Biochemist: The target is a core-binding (CB) domain-containing protein from an unclassified Methanosarcina.

Target sequence: MKTIKEVLLEFLEEQKRDRSPRTYNDYENLVSLFEEYLDNCAFDDLYEEDQELYKEKHKNEQKEYCQIFDLAYIVPLDIEYFLGDYLINDFGGSATFVETSRQFFRKFLPWAYEIDYIDPEHYVELVEVVGGITK

Starting minibinder: DPLRRRDFPDDIAYLRDALRRLRTYFRALFFDGNAGSALEVLRRIDDPEDRKLFRRFYRRLYVRAYRGEGDLEDDVAEFFRYFRARLRAAA

All structures and effects here come from computation rather than experiment.

The first mutant changes the binder's R to N at position 56 and Y to T at 66. What happens?

Structural biologist: The modelled interaction gets weaker. On helix 3, R56 hydrogen-bonded to the backbone of target D44 and lay against D45, while Y66 touched target A72 and H122. Shorter side chains may not reach, but the mutant has no reliable placement to inspect.

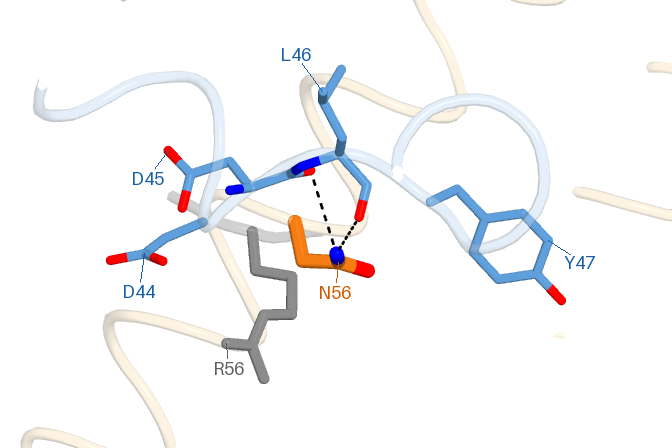
R to N at binder position 56 near target D44 and D45, with the old side chain gray, the new one orange and target residues blue. Only one of the repeated predictions is pictured each time, with dashes for its possible hydrogen bonds; some don't hold up in repeat predictions, and the text doesn't count them.

Biochemist: What about I to A at position 12, L to F at 42, L to R at 61 and Y to W at 66?

Structural biologist: Computed binding goes down. Binder I12 rested against target E121 and L42 against Y81, while L61 had no lasting contact. With Y66 also changed and the docking uncertain, no single mutation can be blamed.

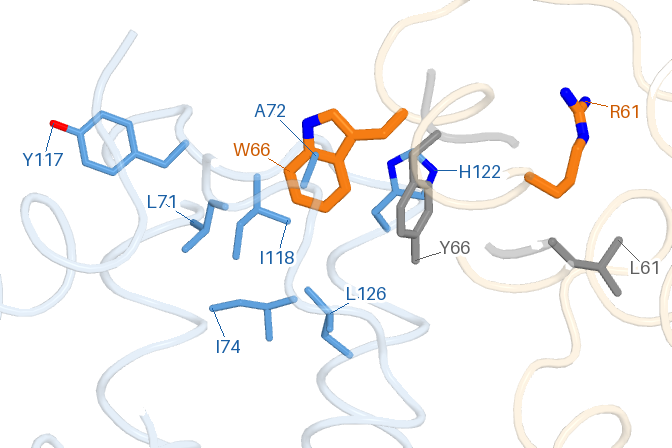
Y to W at position 66 and L to R at 61, with target A72, I118 and H122.

Biochemist: And F to L at position 54 with R to Y at 67?

Structural biologist: Predicted affinity is much lower. Binder F54 had no regular partner, but R67 formed a salt bridge with target D50 and a hydrogen bond with Y73. Tyrosine lacks that charge, a plausible cost, though the new binding mode is unresolved.

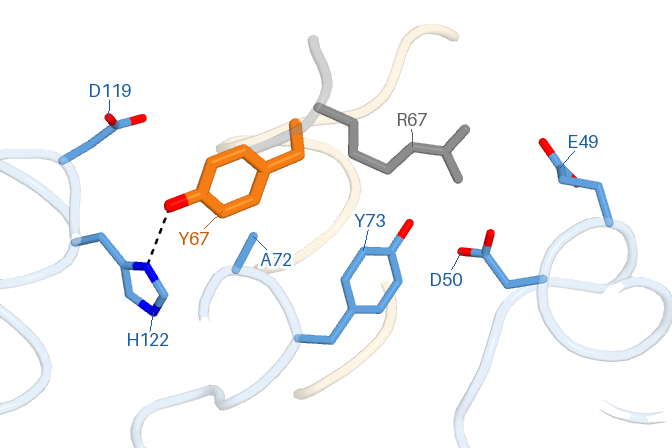
R to Y at position 67, near target D50 and Y73.

Biochemist: Next come A to S at position 35, A to P at 38, R to K at 59 and L to K at 72.

Structural biologist: The modelled interaction gets stronger, and this becomes the template. Binder P38, on helix 2, sits against target L77, which alanine only grazed. K59 keeps arginine's links to target D78 and Y65, loses the D45 salt bridge and adds a hydrogen bond to Y73's backbone. In the loops, binder K72 gains a salt bridge with target E49, while S35 finds no partner. Binder R16 also pairs with target D119 and E121. The credit belongs to the set.

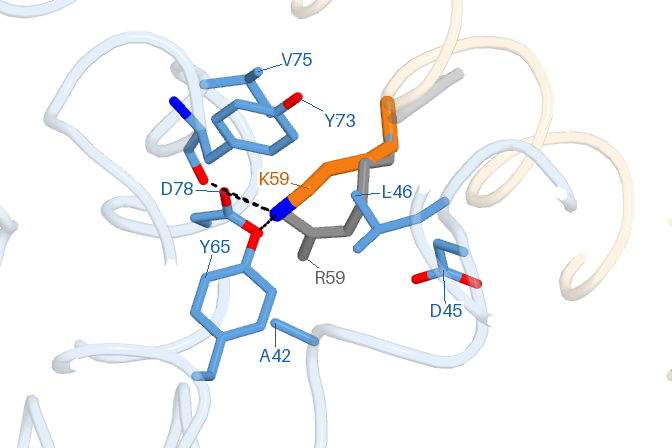
R to K at position 59, among target D45, Y65, Y73 and D78.

Biochemist: On that template, how do L to V at position 42 and R to K at 43 fare?

Structural biologist: Computed binding drops. Binder V42 touches target L77 instead of Y81, and K43 loses arginine's hydrogen bond to the backbone of target G84. Helix 3 also loses backbone hydrogen bonds to the target. Helix 2 may need the longer side chains' reach.

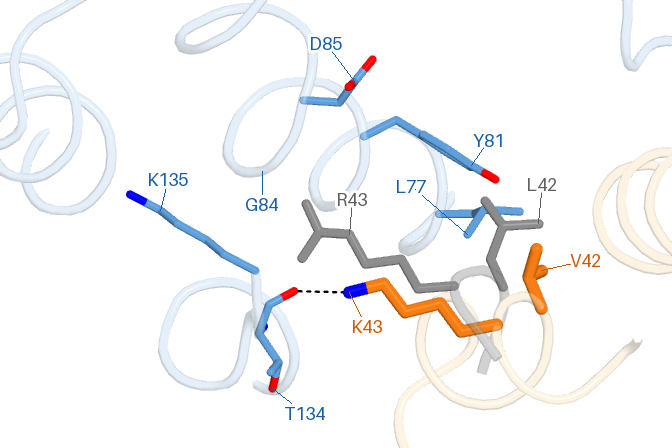
L to V at position 42 and R to K at 43, near target L77, Y81 and G84.

Biochemist: Take R to K at position 20, L to K at 39, R to Y at 43 and R to V at 67.

Structural biologist: Predicted affinity falls sharply, and no dependable complex emerges. The binder arginines engaged target E121, G84 and Y73, respectively, while L39 nestled against target E80, Y81 and G84. A charge may suit that snug site poorly, but it is not tested alone.

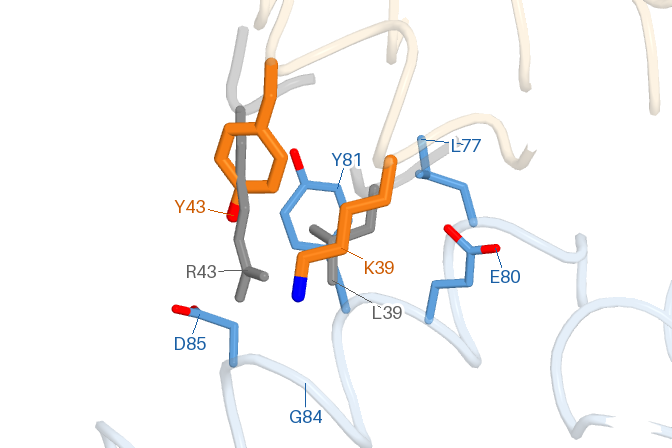
L to K at position 39 and R to Y at 43, beside target E80, Y81 and G84.

Biochemist: What follows from R to M at position 27, R to I at 55, R to K at 56 and Y to W at 66?

Structural biologist: The modelled interaction gets much weaker. The binder shifts, and its R16 loses target D119 and E121. W66 reaches target L71 and I118 but gives up tyrosine's contacts with V75 and P76 and its hydrogen bond to E125. Binder I55 adds contact with target D45, K56 only brushes it, and position 27 stays uninvolved. The bulkier ring may contribute to the shift.

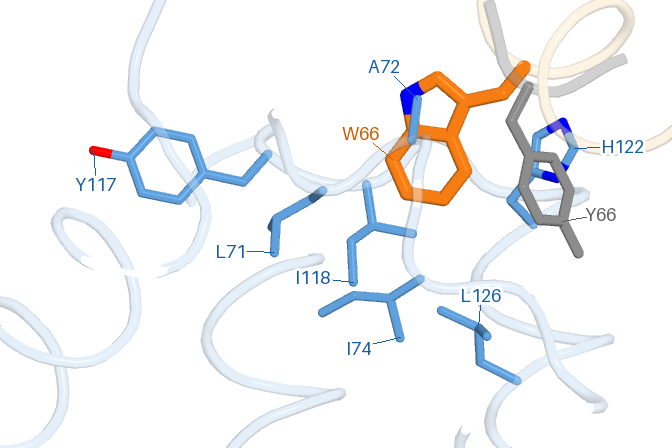
Y to W at position 66, near target L71, A72, I118 and H122.

Biochemist: And Y to W at position 58 with K to L at 72?

Structural biologist: Computed binding goes down steeply. Binder Y58 lay on target V75 and L77, where tryptophan might be too large, and leucine cannot keep K72's salt bridge to target E49. The mutant's position is too uncertain to tell which matters.

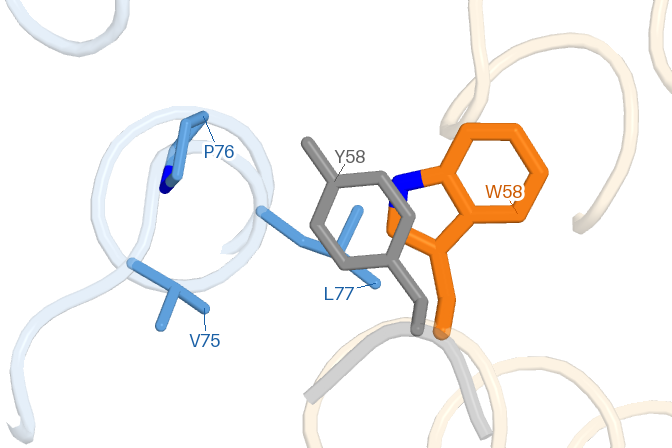
Y to W at position 58, by target V75, P76 and L77.

Biochemist: What does E to R at position 40 do alone?

Structural biologist: Predicted affinity is higher, so the mutation joins the template. Neither side chain at this helix 2 position holds a target contact. Elsewhere, binder R43 gains a salt bridge with target D85 and Y58 a hydrogen bond to L77's backbone, although R16 loses D119 and E121. The charge reversal may help indirectly near this acidic surface.

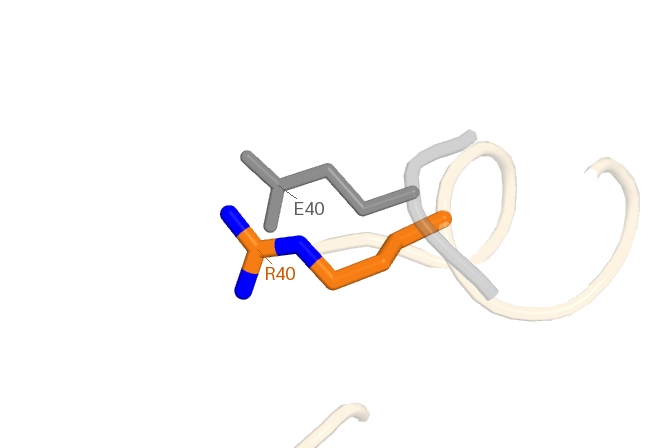
E to R at position 40, with no target residue close enough to be drawn.

Biochemist: Then R to H at position 56 with E to K at 69?

Structural biologist: The modelled interaction weakens greatly. Binder R56 engaged target D44 and D45, while E69, in a loop, had no steady partner. Without a trustworthy docked structure, the cause stays open.

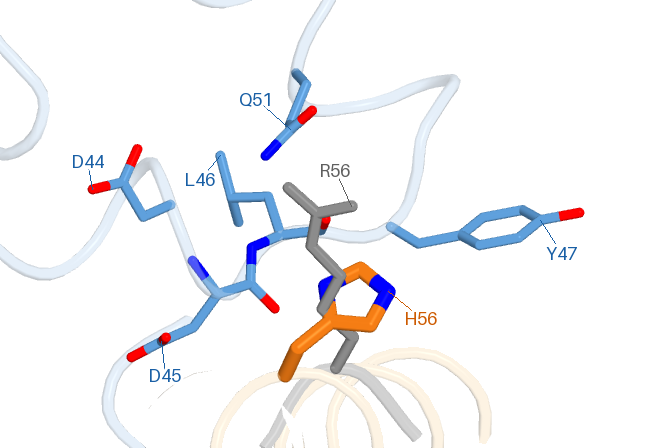
R to H at position 56, near target D44, D45 and Q51.

Biochemist: How about R to E at position 4?

Structural biologist: Computed binding is essentially unchanged, and the template stays. This binder loop position makes no lasting contact either way, so its charge seems to matter little.

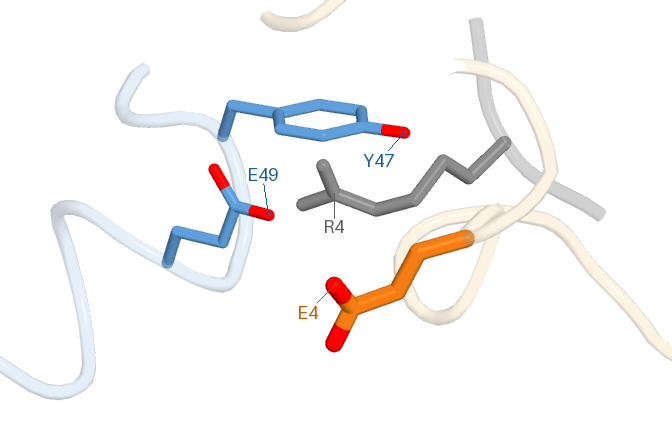
R to E at position 4, with target Y47 and E49.

Biochemist: Now F to G at position 31 with R to H at 56.

Structural biologist: Computed binding goes up, and both enter the template. Binder H56 only skims target D44 and D45, losing the backbone hydrogen bond, and loop position 31 stays out of contact. On helix 1, however, R16 regains target D119 and E121, and R20 pairs with E121. R56 is therefore replaceable, and the earlier histidine mutant's fate may reflect its other mutation.

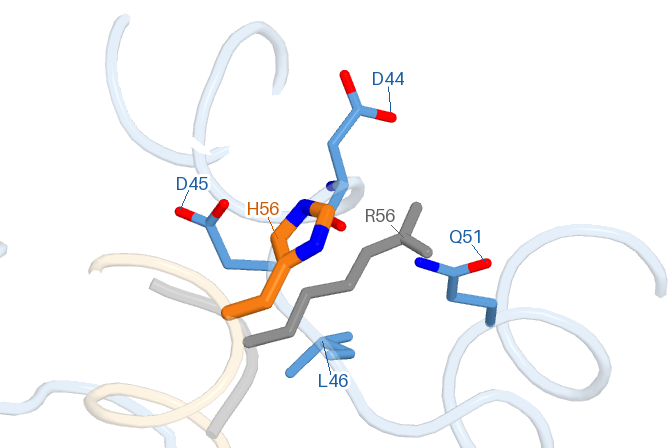
R to H at position 56, alongside target D44, D45 and L46.

Biochemist: What about D to V at position 75?

Structural biologist: Predicted affinity is far lower. Neither residue holds a target contact from helix 4, yet binder L39 loses target G84 and L42 loses Y81, while R67 gains D70. The aspartate may support the binder's own shape, but the contacts don't establish that.

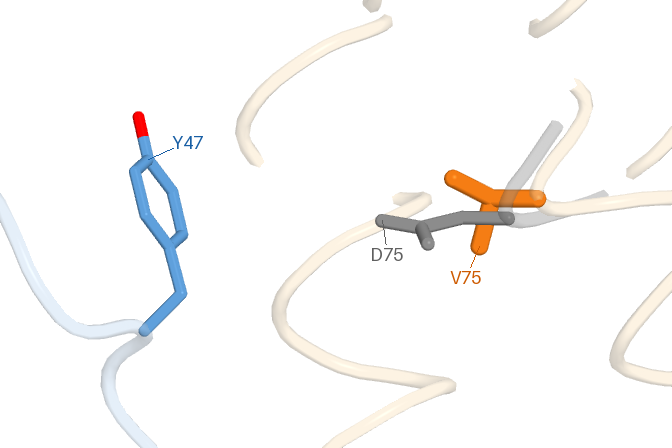
D to V at position 75, with target Y47.

Biochemist: And R to K at position 67 with F to M at 79?

Structural biologist: The modelled interaction gets far weaker, with no clear docking arrangement. Binder R67 lay against target Y73 and hydrogen-bonded to it, so arginine's flat tip may matter beyond its charge. F79 had no steady target contact, but changing it could disturb the fold.

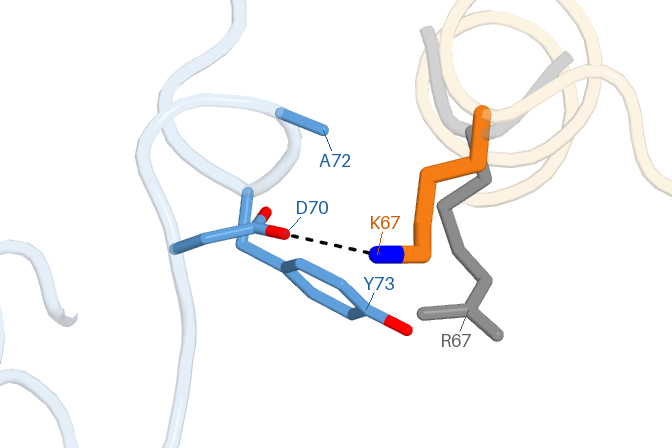
R to K at position 67, near target D70, A72 and Y73.

Biochemist: Consider R to L at position 27, L to F at 39, K to H at 72 and D to A at 75.

Structural biologist: Computed binding falls a long way. Binder F39 adds contacts with target L77 and D85, but R27's salt bridge to target E128 and K72's to E49 disappear, as does R43's bond to G84. Position 75 remains out of contact, though losing its aspartate may again hurt.

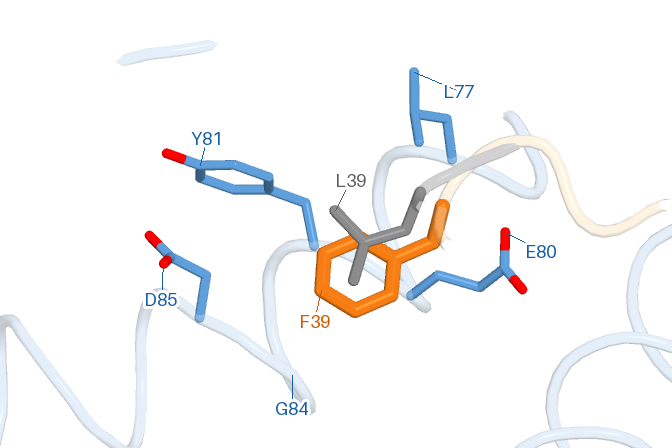
L to F at position 39, among target L77, E80, Y81 and D85.

Biochemist: What of R to A at position 16, Y to F at 58, and R to K at both 60 and 67?

Structural biologist: Predicted affinity is much lower, and the placement is unreliable. Alanine cannot keep binder R16's salt bridges to target D119 and E121. Binder Y58 covered target V75 through L77, while R60 and R67 leaned on Y47 and Y73, so even the conservative changes may cost something.

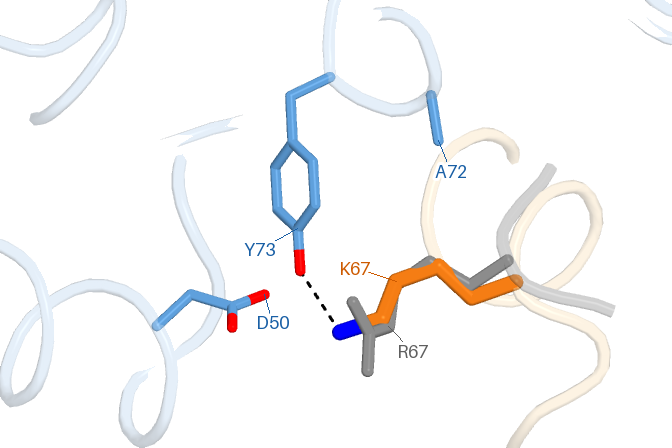
R to K at position 67, beside target D50, A72 and Y73.

Biochemist: Which design is best overall?

Structural biologist: The template carrying G31, S35, P38, R40, H56, K59 and K72. Its interface is confidently modelled, and its predicted affinity is far higher than at the start.

Final sequence: DPLRRRDFPDDIAYLRDALRRLRTYFRALFGDGNSGSPLRVLRRIDDPEDRKLFRHFYKRLYVRAYRGEGDKEDDVAEFFRYFRARLRAAA

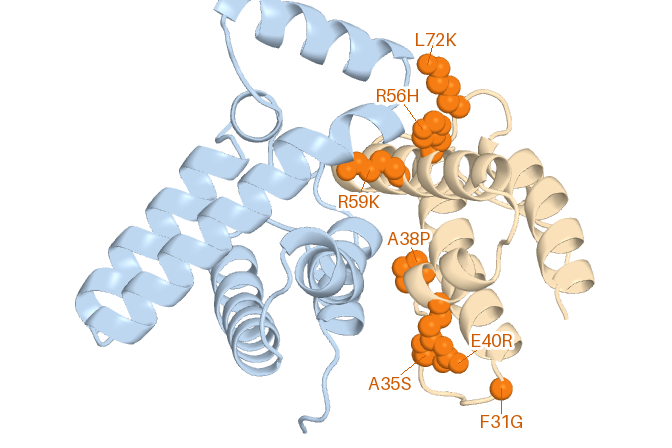
The final complex, with the target pale blue, the binder pale orange and side chains that differ from the start as orange spheres.

Biochemist: So what does this target want from a binder?

Structural biologist: The predictions favor hydrophobic contacts ringed by well-placed positive charges. Binder Y58, Y62 and Y66 cover target V75 and P76, with Y66 also hydrogen-bonding to E125. Binder P38, L39 and L42 supply nonpolar side chains around target L77 and Y81.

Around these, binder arginines 16, 20, 23 and 27 meet the target's acidic stretch from D119 to E128. Binder R43 pairs with target D85, R55 with D45, K59 with D78 and K72 with E49, while R60 and R67 rest on target Y47 and Y73. Away from direct contact, single mutations favor arginine over glutamate at binder position 40 and aspartate over valine at 75.

The predictions discourage tryptophan at binder positions 58 and 66, shorter side chains at 42 and 43, and replacing R67 or K72, although those changes all came in combinations and their individual costs remain uncertain.